A tyrosine on one of the target's helices stands out at this site, among leucines, alanines and valines and a scattering of charged side chains. The target is an aspartate/glutamate/uridylate kinase domain-containing protein from the Parcubacteria group, and the binder is a helical minibinder of 70 residues.

Target sequence: MKTILIKGSGDVTERQEFLDFITEKSKKDYVVVICGGGSKINKALKEGGYSVQFDDSGRRITKTPEEKTIARNILEKERNILQDKFYTKNVFVLSPILYAGAVICHINGDDLVKAYELGFDEIFVFTKEKRIEKKKLIFKNNSKVTIIGV

Starting binder: SISKEEAKEIALKTAKRRFDLIKMAGEESPDSDEEILKALLRTAVSLVNIVNPDVGLSFEEASEKVLDVL

Modelled complex:
């Protein structure tokens, strides 16, 4: 039995190709999924009256406690929705959120993939077709990571 | 399967990488760096044991060198 890490942003997690891939891998192997928020966080921030900002590395910038809460709530909601689709399967869905004492910190999902790399036999990152080359650059030094376009 | 020593290394490196992500995010906390790292190590040990059910890594075993990675 292998241990498999699969990452999808909120923009990808509803795609049937992504869901079918997880289901197929979970037949023989233990699967952990990282579920991002994507444009759903953008929408929620804008509805809250906040701008959507990213740093030079593409990491989301949230400045106020309310912004951080909005982002975290979307990530938790998306995690729960995705997890429910795999009831009774060998699939465990994670949010890119770190809980450490008094710290509750949303983080970049690709950074979390890199943090887990040593602990998994195979790693797959799903992205939109147009973003494949960008993701390959992000993971250029992470040879376990396979990029899949959808 | 992995050895217990491999599991310790994975848990400590994972915890340290996640600690660095918290620091990069600039979150304010009343917790010390050691307290934050230990909290991250507890969750890293839990994940290692979930993914590798035969290893049985304890937090005490993993935390023996926790200050060395700060």
């Amino acid at each position: 039995m292998k241990t498999i890490l699969i990452k999808g942003s909120g923009d990808v997690t509803e795609r049937q190709e992504f869901l079918d891939f997880i289901t197929e891998k979970s037949k023989k192997d233990y699967v952990v999924v990282i579920c991002g928020g994507g444009s759903k966080i953008n929408k929620a921030l804008k509805e809250g009256g906040y701008s959507v900002q990213f740093d030079d590395s593409g990491r989301r910038i949230t400045k106020t406690p309310e912004e951080k809460t909005i982002a975290r709530n979307i990530l938790e909601k998306e995690r729960n929705i995705l997890q429910d689709k795999f009831y009774t399967k060998n699939v465990f869905v994670l949010s890119p959120i770190l809980y450490a004492g008094a710290v509750i910190c949303h983080i970049n999902g690709d950074d979390l993939v890199k943090a887990y790399e040593l602990g998994f036999d195979e790693i797959f990152v799903f992205t939109k077709e147009k973003r494949i080359e960008k993701k390959k650059l992000i993971f250029k030094n992470n040879s376990k990571v396979t990029i899949i376009g959808v | 399967s992995i050895s217990k020593e491999e599991a310790k290394e994975i848990a400590l490196k994972t915890a340290k990488r996640r600690f660095d992500l918290i620091k990069m995010a600039g979150e304010e906390s009343p917790d010390s760096d050691e307290e934050i790292l230990k909290a991250l190590l507890r969750t890293a040990v839990s994940l290692v044991n979930i993914v590798n059910p035969d290893v049985g890594l304890s937090f005490e075993e993993a935390s023996e060198k926790v200050l060395d990675v700060l």

Nothing here is measured in a laboratory: every structure and binding effect is a computed prediction. Each step edits the parent, the best design so far, and is compared with it. Edits are always made in the binder.

Problem 1. L21, in helix 1, rests against the target's I107 and D111, while loop residue D31 hydrogen-bonds to the backbone of target A102. Does a variant with L21R and D31Y gain or lose affinity?

Solution. It is predicted to lose affinity, and the parent stays. No reliable bound structure emerges, so lost nonpolar packing and a lost hydrogen bond both remain possible causes.

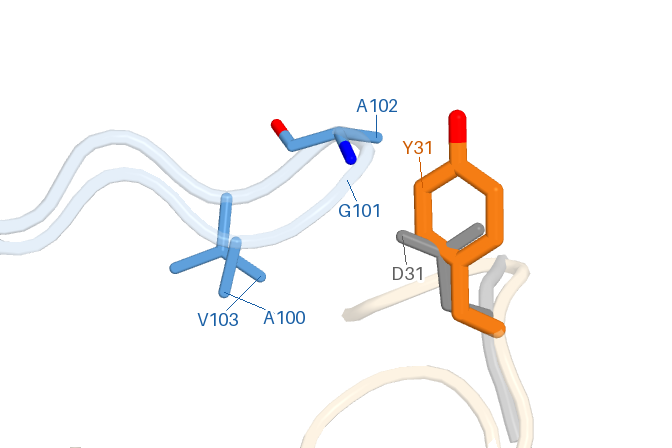
D31Y laid onto the parent's pose near target A100 to V103, with the old side chain gray, the new one orange and target residues blue. Dashes in these pictures mark polar contacts in a single prediction; a bond that most other predictions lack is treated as absent in the text.

Problem 2. L40, in helix 2, touches the target's A100. Say we engineer L40F into the binder: gain, loss, or no real change?

Solution. A predicted loss. The ring's placement is uncertain, but it may be too bulky for the space that leucine fills.

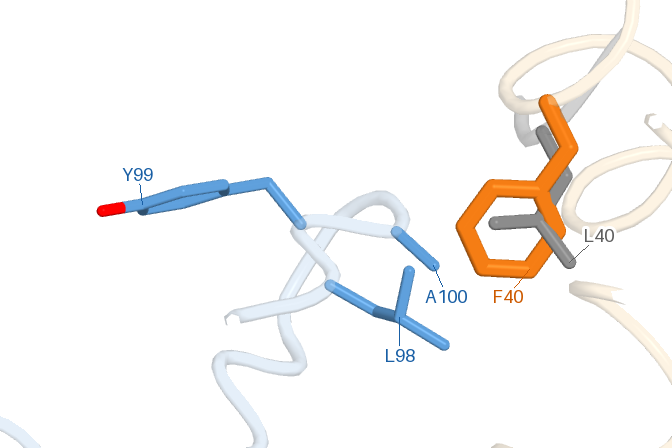
L40F beside target L98, Y99 and A100.

Problem 3. What happens to binding when D31R alone replaces the aspartate that bonds to the backbone of target A102?

Solution. Modelled binding deteriorates, and the new contacts cannot be trusted. Aspartate can accept a hydrogen bond from a backbone NH, which arginine's side chain cannot, so the loop may lose an anchor.

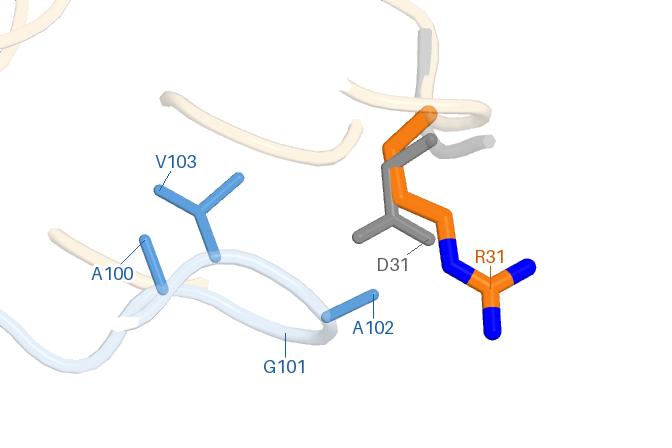
D31R near target G101, A102 and V103.

Problem 4. Loop residue E27 forms a salt bridge with the target's K68 and lies against its V103 and C105. Binder I36, in helix 2, grazes target A100 and V103. Could E27D with I36L cost the binder some grip?

Solution. Yes, the predicted grip loosens. The shorter aspartate may struggle to reach the lysine, but there is no dependable structure, and either edit could be responsible.

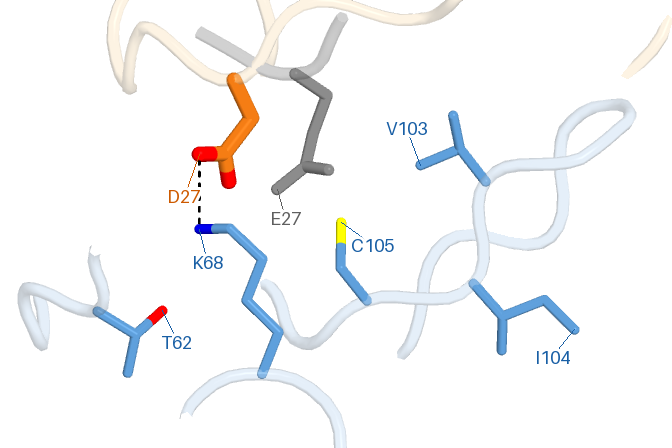
E27D with target K68, V103 and C105.

Problem 5. T14, in helix 1, leans on the target's tyrosine, Y116. Can you tell whether T14S gains or loses affinity relative to the parent?

Solution. Neither gain nor loss is predicted, and the parent keeps T14. Serine retains the hydroxyl and drops a methyl group, which perhaps contributes little, though the variant's contacts are unresolved.

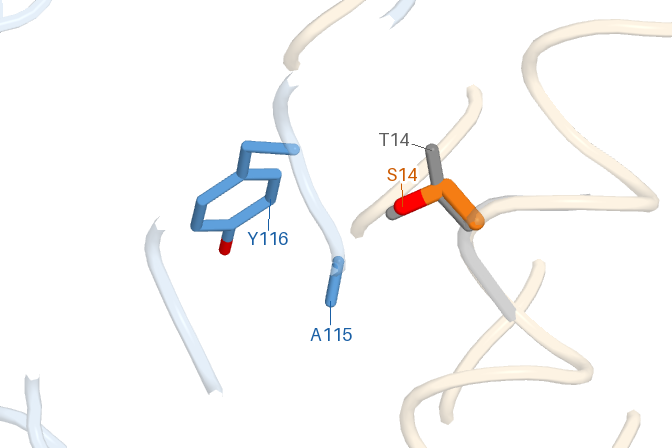
T14S next to target A115 and Y116.

Problem 6. I10, in helix 1, meets the target's L118 and G119. Suppose we introduce I10M: gain, loss, or no real change?

Solution. A computed loss, with no settled binding position. Flexible methionine may cover this patch less snugly than branched isoleucine.

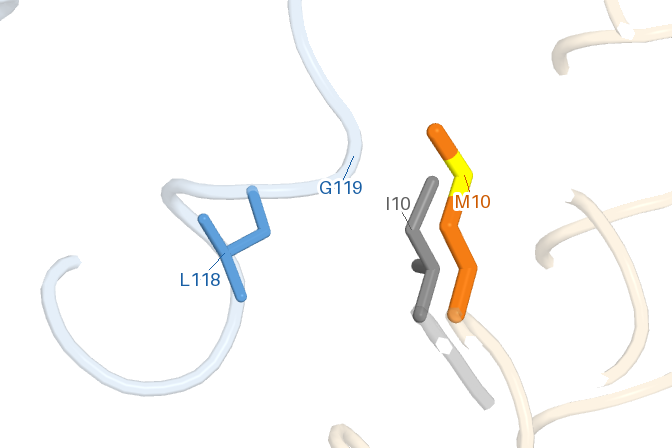
I10M beside target L118 and G119.

Problem 7. How does binding respond when L40Y puts a tyrosine where leucine touches target A100?

Solution. Binding is expected to deteriorate. The geometry is unclear, but phenylalanine also fares worse here, which suggests that the trouble is the large ring they share.

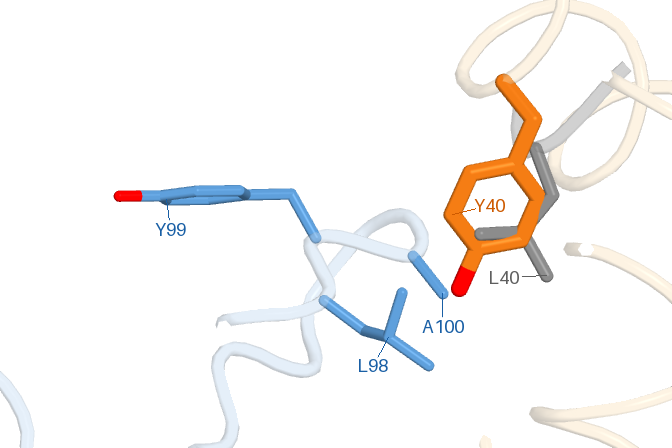
L40Y with target L98, Y99 and A100.

Problem 8. R17, in helix 1, hydrogen-bonds to the backbone of target K114 and lies along target A115 and L118. Binder I10 contacts target L118 and G119. Could I10L with R17Q weaken the binder's hold?

Solution. Yes, the modelled hold weakens, and no clear arrangement emerges. Glutamine may be too short to keep arginine's backbone bond, although its effect cannot be separated from that of I10L.

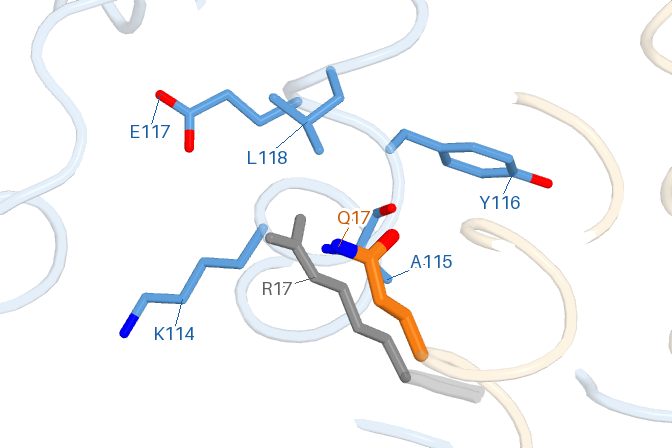
R17Q alongside target K114, A115 and L118.

Problem 9. Binder L21 touches target I107 and D111, and binder E27 pairs with target K68. Does combining L21F and E27D raise or lower affinity?

Solution. Predicted affinity falls, without a trustworthy structure to explain it. Both variants containing E27D fare worse, consistent with a need for glutamate's reach, but each carries a second edit.

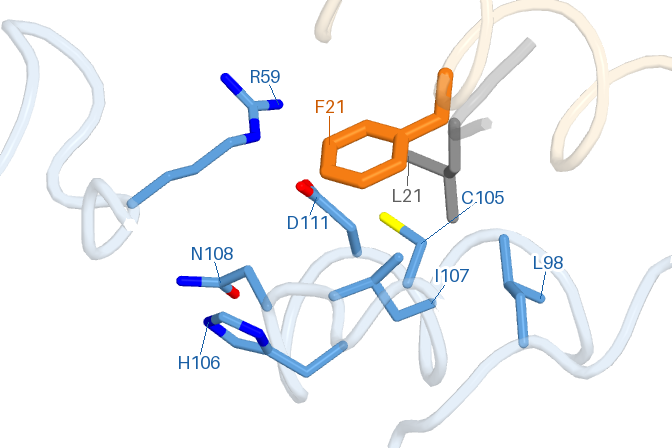
L21F among target R59, L98, I107 and D111.

Problem 10. I36 only brushes the target's A100 and V103. Say we build in I36H: gain, loss, or no real change?

Solution. A predicted loss. Histidine cannot be placed with confidence, but a polar ring plausibly suits these nonpolar neighbours less well than isoleucine does.

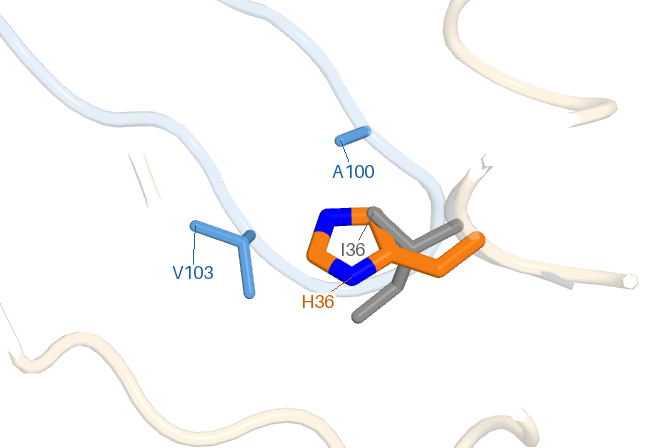
I36H near target A100 and V103.

Problem 11. A39, in helix 2, sits against the target's A100. What happens to binding when A39G removes its methyl group?

Solution. Binding is predicted to improve, and A39G joins the parent. The glycine just grazes target Y99, while binder P53 gains contact with target Y30. Glycine usually destabilizes a helix, but here the extra room may let the binder settle differently against the target.

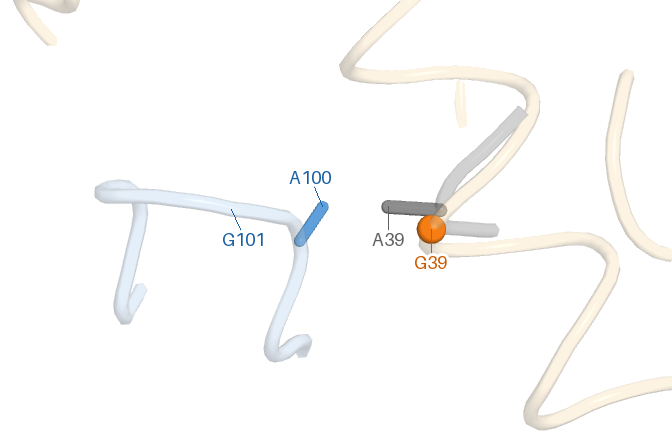
A39G beside target A100 and G101.

Problem 12. A25, in helix 1, makes only glancing contact with the target's C105. Could A25L cost the binder some grip?

Solution. Yes, the computed grip loosens, and the bound arrangement is uncertain. A light contact need not mean an empty pocket, and leucine may crowd the interface.

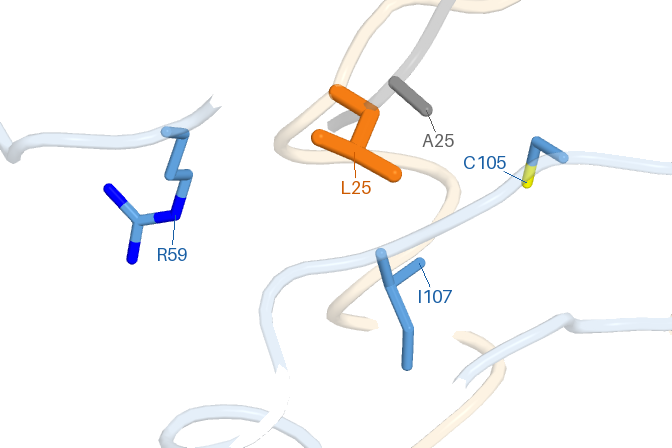
A25L with target R59, C105 and I107.

Problem 13. In helix 2, L40 touches target A100 and V51 touches target T3. Does the variant with L40F and V51N gain or lose affinity?

Solution. It loses a great deal of predicted affinity and has no reliable placement. L40F is already unfavorable in the starting binder. Trading valine for polar asparagine may add to the damage, but that edit is not tested alone.

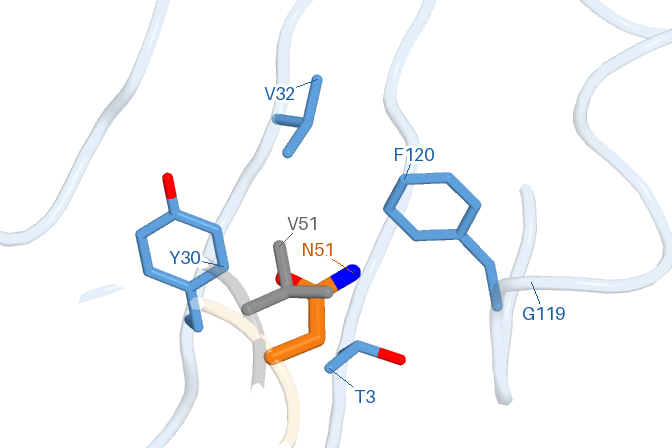
V51N near target T3, Y30, V32 and F120.

Problem 14. G39 skims the target's Y99, and binder V51 rests on target T3. Suppose we make G39F and V51R together: gain, loss, or no real change?

Solution. A predicted loss. F39 reaches target A100 and G101, while R51 hydrogen-bonds to target T3 and the G119 backbone and forms a salt bridge with target D121. However, binder I10, T14 and I50 lose contact with target G119, Y116 and F92, respectively. The larger side chains may shift the binder, so that new bonds come at the expense of existing packing.

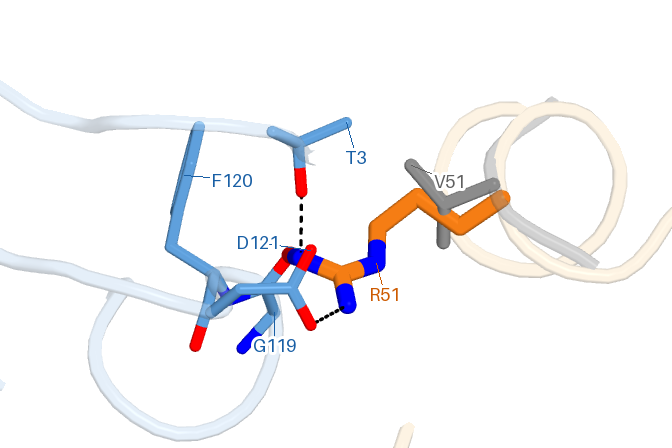
V51R with target T3, G119 and D121, the old binder laid onto the new pose.

Problem 15. I22, in helix 1, lies against the target's L98 and V103. Binder V69, in helix 3, has no lasting target contact. What happens when the binder carries I22Y and V69L?

Solution. Predicted binding improves greatly, and both edits enter the parent. Y22 meets target A100 and V103, while L69 still makes no steady contact. Binder I36 gains a contact with target A100 as binder L40 loses its own. The ring may fill this nonpolar patch better, though this step alone cannot divide the credit.

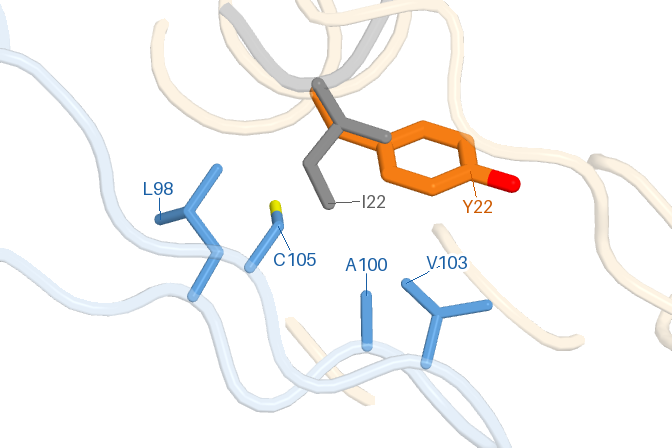
I22Y among target L98, A100, V103 and C105.

Problem 16. Y22 now covers the target's A100 and V103. Could Y22I, with L69 left in place, cost the binder some grip?

Solution. Yes, the modelled grip loosens sharply, so Y22 stays. Isoleucine touches target L98, V103 and C105, but binder M24 loses target R59, and binder E27 no longer packs against target K68 and V103. This reversal isolates the tyrosine's contribution and suggests that it helps seat the neighbouring residues.

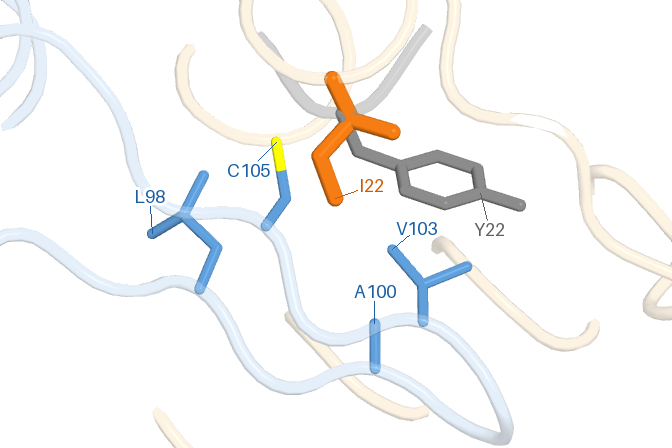
Y22I among target L98, A100, V103 and C105.

Problem 17. In this parent, I36 presses against the target's A100. Can you tell whether I36Y gains or loses affinity?

Solution. It is predicted to lose heavily, leaving no credible bound model. As with histidine, a ring seems to fit poorly here, perhaps especially with binder Y22 already touching the same alanine.

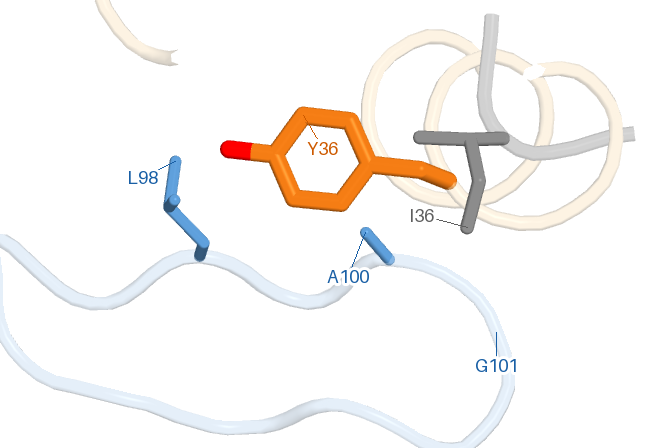
I36Y near target L98, A100 and G101.

Problem 18. R18, in helix 1, lies against the target's L98 and Y116. Say we engineer R18L: gain, loss, or no real change?

Solution. A large predicted gain, and the edit is kept. Leucine contacts the same target residues, while binder V51 gains target F120 and binder L47 loses target F92. Leucine probably supplies the nonpolar packing without the cost of partly burying a charge.

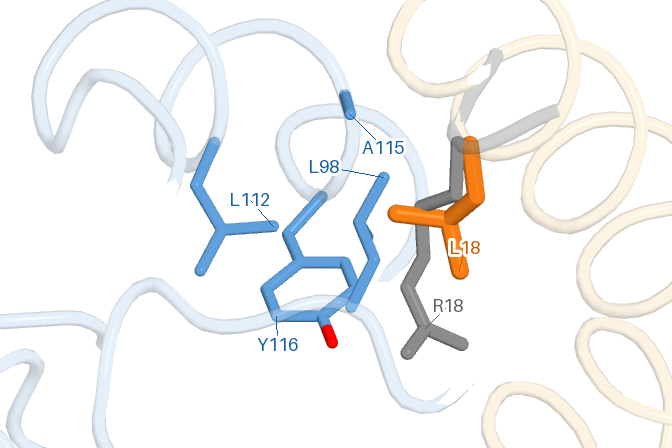
R18L with target L98, L112, A115 and Y116.

The best design overall carries R18L, I22Y, A39G and V69L. It is predicted to bind far better than the starting binder, and its interface is modelled with confidence.

Final binder: SISKEEAKEIALKTAKRLFDLYKMAGEESPDSDEEILKGLLRTAVSLVNIVNPDVGLSFEEASEKVLDLL

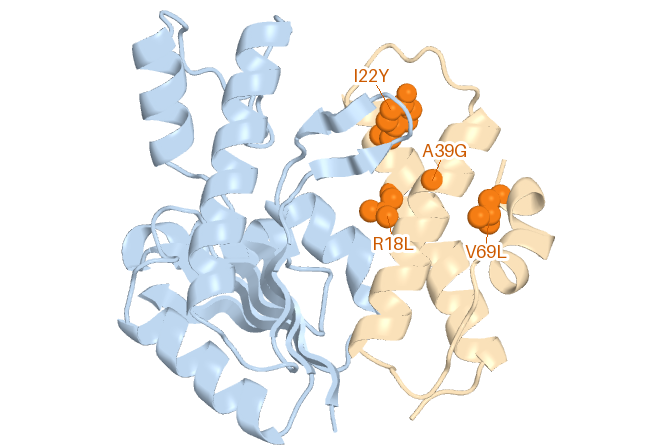
The whole final complex, with the target pale blue, the binder pale orange and the side chains that differ from the start as orange spheres.

The predictions favor a binder that covers the target's nonpolar surface with well-fitted, uncharged side chains. The clearest preferences are in helix 1: leucine at 18, against target L98 and Y116, and tyrosine at 22, over target A100 and V103. Helix 2 does best with glycine at 39 and aliphatic residues at 36 and 40. Farther along, binder L47, I50 and V51 extend the nonpolar contact to a patch that includes target Y30, V32, F92 and F120. Isoleucine is preferred to methionine at binder position 10, position 14 tolerates serine, and L69 has no demonstrated benefit of its own.

Around this core, the favored design keeps its polar anchors: R17 to the backbone of target K114, E27 to target K68, and D31 to the backbone of target A102. Of these, only D31 is tested alone. The case for R17 and E27, like that for binder L21 and V51, rests on contacts and paired edits.

The predictions argue against rings at binder positions 36 and 40, leucine in place of the small A25, and a charged arginine at 18. They also disfavor pairing bulky residues at 39 and 51, even when that adds hydrogen bonds and a salt bridge.